# A nanobody against a Chloroflexota DUF192 domain-containing protein

Target, the DUF192 protein: MLRKIEISVNYQPLENPILAIYCDTFFCRLRGFMFRHEISHDEGLLLVQNRDSKADSSIHMLAVFMDLAIVWIDSNFSVVDVVLAKSWHPAYFPSHPARYTLEIHPDRISDFKVGDKVSFNEI

Starting nanobody: QVQLQESGGGLVQAGGSLRLSCAASAALSNIAVMGWYRQAPGKERAAAAAAASSGRTAAADSVKGRFTISRDNAKNTVYLQMNSLKPEDTAVYYCAAILVSGPPRFYWGQGTQVTVSS

Here is the predicted structure of the unmutated complex.
């Protein structure tokens, strides 16, 4: 069953909410936004790992037809890295270990900076 | 680890067809995603097609409608069927794979040359 969450940054709701699917299974994380050509401004995926890791939280963009903003978040709910991931690029990985990987519309990248605290609010 | 071996490249006339094969050293059940990339002279390596273990496939816009990727699990082989070939399709074609476990990194083949003459 798909779980949905709303993202808050530094204990404040975003002006324009992000509603992300909580993606904690292997095949959910692997598929991501594969075979998609568009993503809406309020749409997201939260890829969930069991622990902080650079390798486990790495992503691929194979068969993703649009760019994505990628926000890596550690077990303390701190943003540790933010990148713009290009369509079809083989791989991106965080500069520091992360447990959560948030995939969102590229225009949302400015809502996050390294050091921000993130909250996941179940809907 | 997985090793990938491409075959089927060569010289073909414009308008012709060619099928590339990529044999994997591991069962395709251990490979979550397979893809084909190509690198033309003087250009960056660019995506061509992908197939997920779910059976879904996609082709990059530049080759959509002309290139089709398929998997043969019994032979541990992925194919790229290339139709309506153009001189612009001349490139080294690389097979790539992402395993079902470990980091989502590409394991690359050595490449096979495709040359399309006018």
């Amino acid at each position: 069953m798909l779980r949905k969450i709303e993202i808050s940054v530094n204990y404040q709701p975003l002006e324009n909410p992000i509603l992300a699917i909580y993606c904690d299974t292997f095949f959910c994380r692997l598929r991501g936004f594969m075979f998609r050509h568009e993503i809406s401004h309020d749409e997201g995926l939260l890829l969930v790992q069991n622990r902080d890791s650079k390798a486990d939280s790495s992503i691929h963009m194979l068969a993703v037809f649009m760019d994505l903003a990628i926000v890596w978040i550690d077990s303390n709910f701190s943003v540790v890295d933010v990148v713009l991931a290009k369509s079809w690029h083989p791989a991106y990985f965080p500069s520091h270990p992360a447990r959560y990987t948030l995939e969102i519309h590229p225009d949302r990248i400015s809502d996050f900076k390294v050091g921000d605290k993130v909250s996941f609010n179940e809907i | 680890q997985v090793q990938l071996q491409e075959s089927g490249g060569g010289l073909v006339q414009a308008g012709g067809s060619l099928r590339l094969s990529c044999a994997a050293s591991a069962a395709l059940s251990n490979i979550a995603v397979m893809g084909w990339y190509r690198q033309a002279p003087g250009k960056e390596r660019a995506a061509a097609a992908a197939a997920a273990s779910s059976g879904r496939t996609a082709a990059a816009d530049s080759v959509k409608g002309r290139f089709t990727i398929s998997r043969d699990n019994a032979k541990n082989t992925v194919y790229l069927q290339m139709n309506s070939l153009k001189p612009e399709d001349t490139a080294v074609y690389y097979c790539a794979a992402i395993l079902v476990s470990g980091p989502p990194r590409f394991y690359w083949g050595q490449g096979t040359q495709v040359t399309v003459s006018s």

The site combined helical target residues, including Phe26, Leu30 and Arg31, with loop residues such as Met34, Phe35, His60, Leu62, Trp88 and Pro90. The starting nanobody met it largely through nonpolar side chains from its three CDRs and framework. Nanobody numbering is sequential along the chain.

All structures and outcomes here were computed, and none was measured. Each mutant was compared with the parent sequence, meaning the best design up to that point.

## 1. A50P, R56Y and L99R

The predicted effect of A50P, R56Y and L99R on binding was strongly negative. No reliable pose emerged. In CDR2, Ala50 had rested against the target's Leu62 and Trp88, and Arg56 against its Phe35, while Leu99 in CDR3 only grazed its Phe26. Proline may have distorted the strand, but the replacements could not be separated.

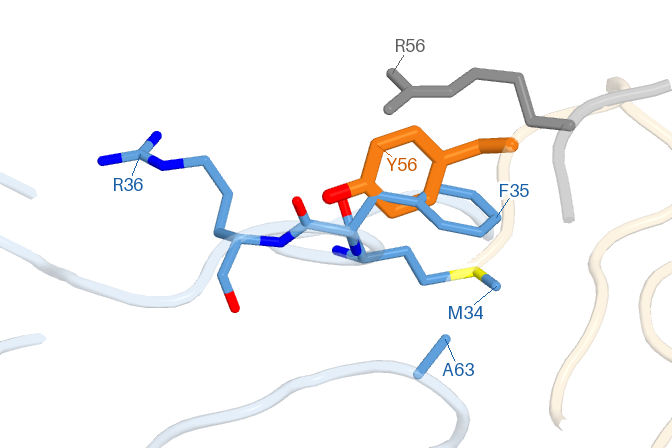
R56Y, overlaid on the parent pose near Met34, Phe35, Arg36 and Ala63, with the old side chain gray, the new one orange and target residues blue. Only one of the repeated predictions is pictured each time, with dashes for its possible hydrogen bonds; the description keeps to bonds found in a majority of the models.

## 2. A50V and L99I

In the A50V, L99I mutant, predicted recognition of the target was far poorer than in the parent sequence. Even these modest changes left no dependable pose. Perhaps the space against the target's Leu62 and Trp88 admitted little more than a methyl group, although both mutants at position 50 also altered Leu99.

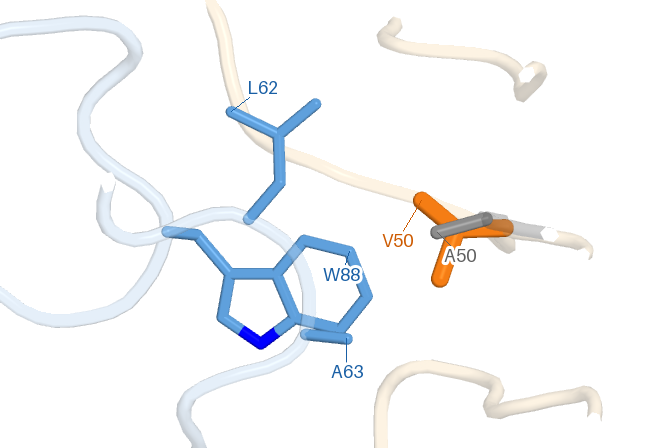
A50V beside the target's Leu62, Ala63 and Trp88.

## 3. R56E, P104E and F106T

With R56E, P104E and F106T swapped in, the nanobody ended up a stronger predicted binder, and this became the parent sequence. Glu56 kept the packing on the target's Phe35 and added a salt bridge to its Arg31, plausibly turning repulsion into attraction. In CDR3, Glu104 found no stable partner, and Thr106 gave up the phenylalanine's packing on the target's Leu62 and Pro90. The charge reversal was the likeliest explanation, but was not tested alone.

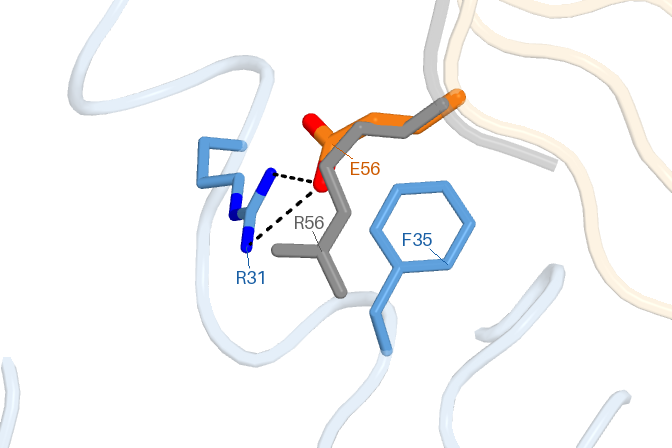
R56E with the target's Arg31 and Phe35.

## 4. V100I and E104G

Binding-wise, the V100I, E104G mutant was predicted to be severely impaired. It could not be placed with confidence. In CDR3, Val100 had lain against the target's Phe26, whereas Glu104 had no persistent contact. Isoleucine might have fitted poorly, or glycine might have loosened the loop.

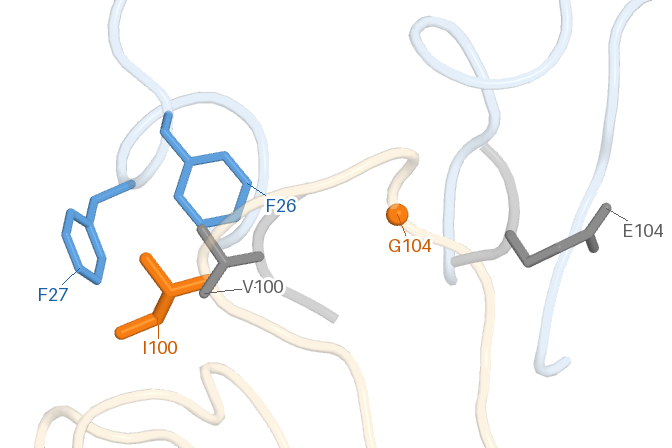
V100I and E104G, shown with the target's Phe26 and Phe27.

## 5. I98V and E104G

The computed effect of I98V and E104G was sharply negative. Again the pose was uncertain. Shortening Ile98 in CDR3 may have weakened its packing on the target's His60. The shared E104G also made loop flexibility a suspect in this mutant and the previous one.

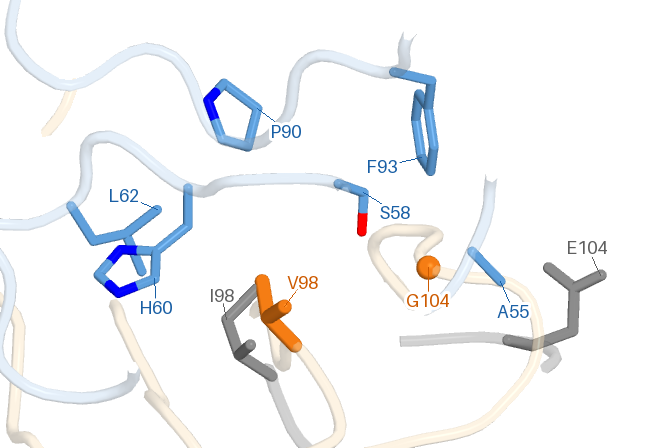
I98V and E104G, with target residues including Ser58, His60, Leu62 and Pro90.

## 6. A52V and R105H

With A52V and R105H, modelled recognition was poorer than in the parent sequence. Val52 in CDR2 reached the target's Met34 as well as Phe35, but His105 in CDR3 lost the arginine's hydrogen bond to the target's Ala55 backbone. The binder's Ala50 also came off Leu62, and its Val100 off Phe26. These losses apparently outweighed the extra packing and a new backbone hydrogen bond from Glu104 to the target's Ser58.

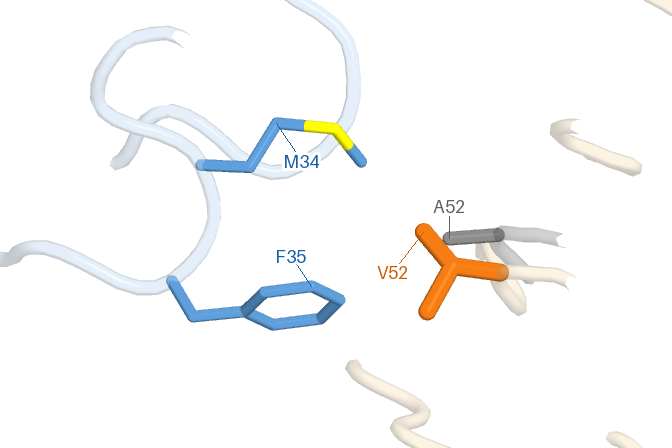
A52V against the target's Met34 and Phe35.

## 7. A52Q and S53F

Swapping in A52Q and S53F gave a much stronger predicted binder, which became the parent sequence. Where alanine had touched only the target's Phe35, Gln52 also packed on Leu30 and Met34 and hydrogen-bonded to the Leu30 backbone. Its length and amide tip seemed suited to a greasy patch with an accessible backbone group. Neighbouring Phe53 made no steady contact, though an indirect contribution remained possible. The binder's Arg105 gained hydrogen bonds to the target's Ser58.

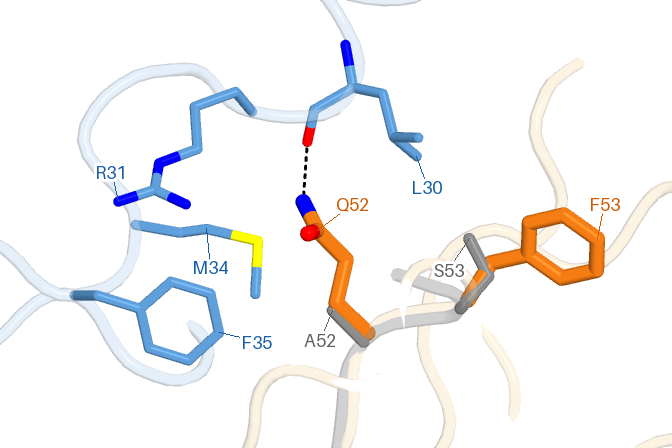
A52Q and S53F near the target's Leu30, Arg31, Met34 and Phe35.

## 8. A32N and S54D

For the A32N, S54D mutant, predicted binding improved, and both replacements were carried forward. In CDR1, Asn32 turned a glancing contact with the target's Leu30 into packing and a hydrogen bond to its backbone. In CDR2, Asp54 formed a salt bridge to the target's Arg31, where serine had lacked a steady partner, while Glu56 lost its own bridge. Gln52 now hydrogen-bonded to Arg31 too, and the binder's Phe53 and Val100 settled onto Phe27 and Leu30, respectively. The gain probably reflected a closer fit along this helix.

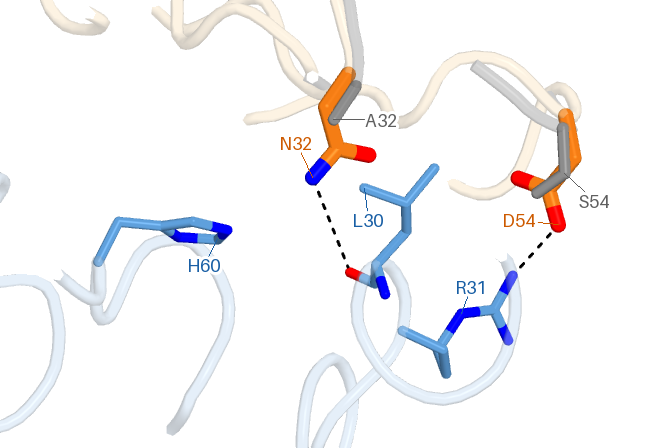
A32N and S54D with the target's Leu30, Arg31 and His60.

## 9. N32G, F53N and I98R

Together, N32G, F53N and I98R had a strongly negative effect on predicted binding. Gly32 lost the hydrogen bond to the target's Leu30, and Asn53 lost the ring's packing on Phe27 and Leu30. Arg98 kept the target's His60 but not Leu62, and Gln52 lost its backbone hydrogen bond. Uncovering the hydrophobic helix face probably cost more than the restored Glu56 salt bridge returned.

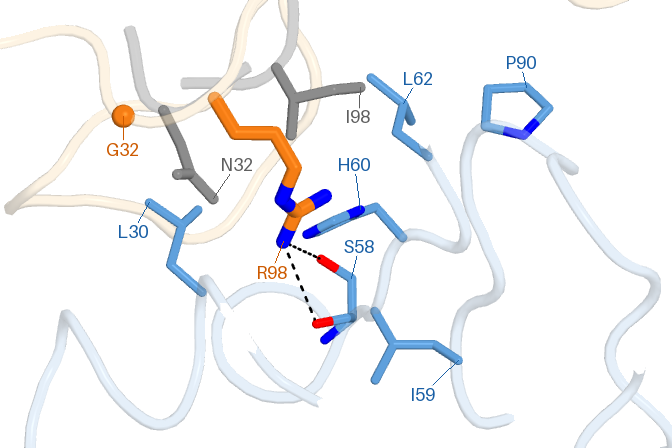
I98R and N32G, with target residues including Leu30, His60, Leu62 and Pro90.

## 10. V33M and T57S

In the V33M, T57S mutant, computed recognition fell far below that of the parent sequence. Met33 in CDR1 added the target's Leu30 and His60 to the valine's partners, Met34 and Leu62, while Ser57, like threonine, only brushed Phe35. However, the pose shifted. Framework residues Tyr37 and Ala47 lost their hydrogen bond and packing, respectively, with the target's Trp88. The longer methionine may have levered the nanobody out of position.

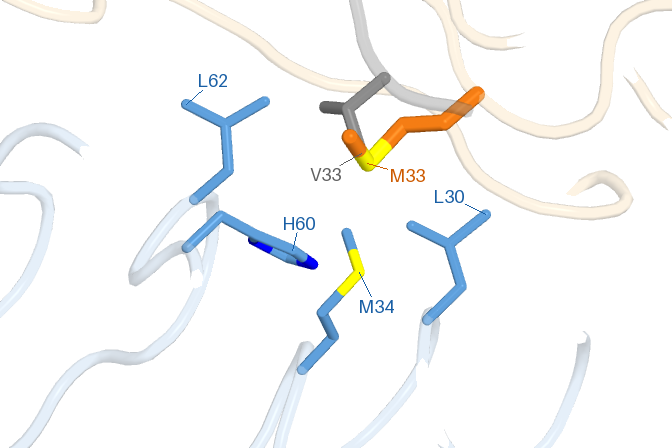
V33M among the target's Leu30, Met34, His60 and Leu62.

## 11. N32Y and I98W

Introducing N32Y and I98W left a much weaker predicted binder. Tyr32 hydrogen-bonded to the target's His60 instead of the Leu30 backbone, and Trp98 added packing and a hydrogen bond at the target's Pro90. Meanwhile, the binder's Gln52 lost its hydrogen bonds to Leu30 and Arg31 and its packing on Met34. The large rings appeared to gain contacts at the expense of CDR2.

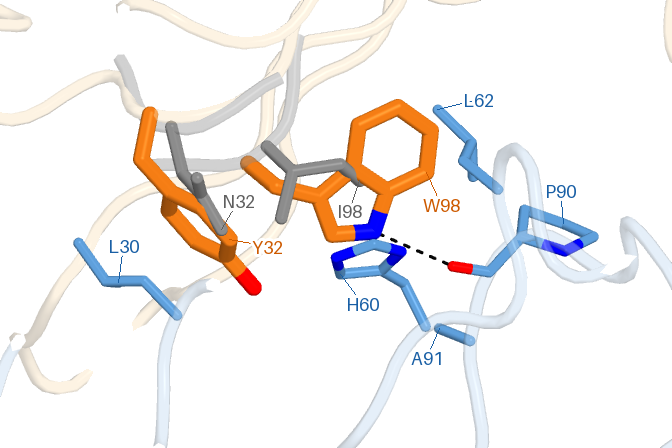
I98W and N32Y near the target's Leu30, His60, Leu62, Pro90 and Ala91.

## 12. E56Q, T57D and V100E

With E56Q, T57D and V100E, modelled binding was heavily impaired. Gln56 stayed on the target's Phe35 and hydrogen-bonded to Arg31, and Asp57 remained peripheral. Glu100 retained the target's Phe26 but lost Leu30, a patch unlikely to welcome a carboxylate. The pose moved, again breaking the hold of Tyr37 and Ala47 on the target's Trp88.

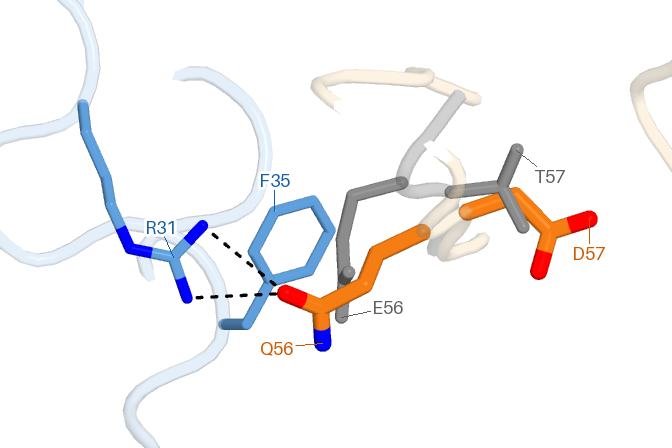
E56Q and T57D beside the target's Arg31 and Phe35.

## 13. E56G and V100R

The expected effect of E56G and V100R on binding was negative. Gly56 gave up most of the contact with the target's Phe35. Arg100 still packed on the target's Phe26 and Leu30, presumably through its aliphatic stem. Either the lost packing or a charge beside this nonpolar patch could have accounted for the decline.

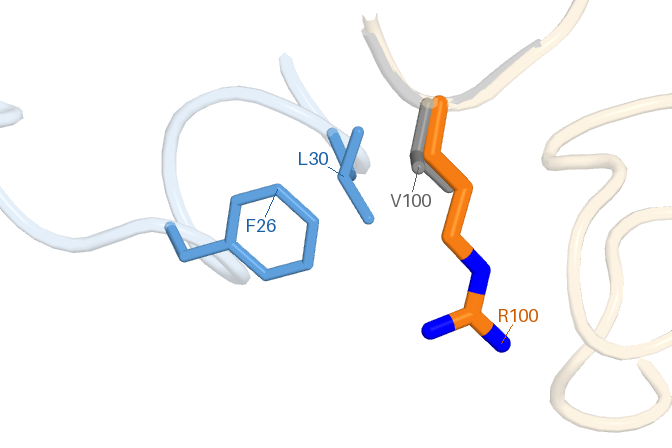
V100R against the target's Phe26 and Leu30.

## 14. G35R and V100I

In the G35R, V100I mutant, predicted recognition was far poorer than in the parent sequence. No credible pose was found. The binder's Gly35, in CDR1, had sat just within reach of the target's Leu62, probably leaving little room for arginine. Yet both mutants carrying V100I lacked a reliable pose, so that replacement was also suspect.

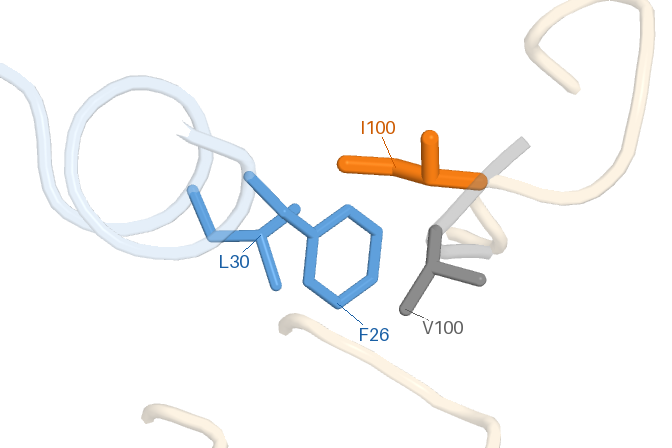
V100I, overlaid on the parent pose near the target's Phe26 and Leu30.

## 15. T57I, V100F and R105W

Swapping in T57I, V100F and R105W produced a weaker predicted binder. Ile57 stayed marginal, and Phe100 kept the valine's partners. Arg105 had hydrogen-bonded to the target's Ala55 and Asp56 backbones and formed a salt bridge with Asp56, whereas tryptophan merely skimmed the target's Phe93. Losing that polar attachment was the most plausible cause, though Asn32 also lost its packing on the target's Leu30.

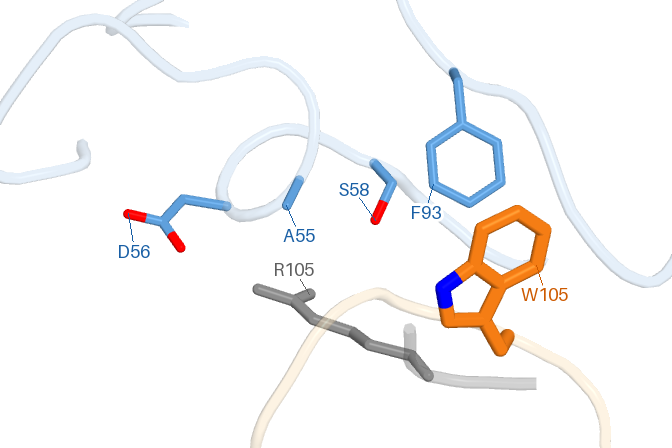
R105W with the target's Ala55, Asp56, Ser58 and Phe93.

## What the predictions favored at this site

The best design was mutant 8, carrying A32N, A52Q, S53F, S54D, R56E, P104E and F106T. Its interface was modelled with confidence, and its predicted binding was far better than at the start.

Final nanobody: QVQLQESGGGLVQAGGSLRLSCAASAALSNINVMGWYRQAPGKERAAAAAAQFDGETAAADSVKGRFTISRDNAKNTVYLQMNSLKPEDTAVYYCAAILVSGPERTYWGQGTQVTVSS

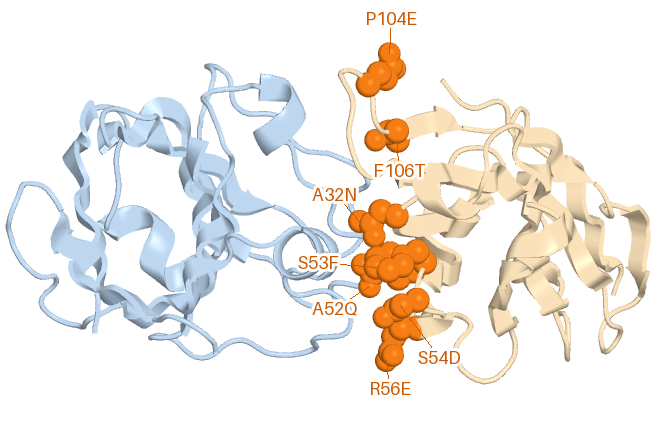
The final complex, with the target pale blue, the binder pale orange and side chains that differ from the start as orange spheres.

Because replacements always came in groups, preferences at single positions remained inferences. Along the target's helix, the predictions favored amides at binder positions 32 and 52 to bond with the Leu30 backbone, Phe53 over Phe27 and Leu30, and a compact valine at 100 against Phe26. They also favored complementary charges, with acidic residues at binder positions 54 and 56 near the target's Arg31, and Arg105 facing its Asp56.

Around the target's Met34, His60, Leu62 and Trp88, the favored surface was close-fitting and mostly nonpolar, made of the binder's Val33, Ala47, Ala50 and Ile98, with Tyr37 bonding to the Trp88 backbone. The predictions argued against extra bulk at binder positions 33, 35, 50 and 98, charge at 98 or 100, and glycine at 104. Above all, they disfavored new contacts that displaced Gln52 or disturbed the framework's hold on the target's Trp88.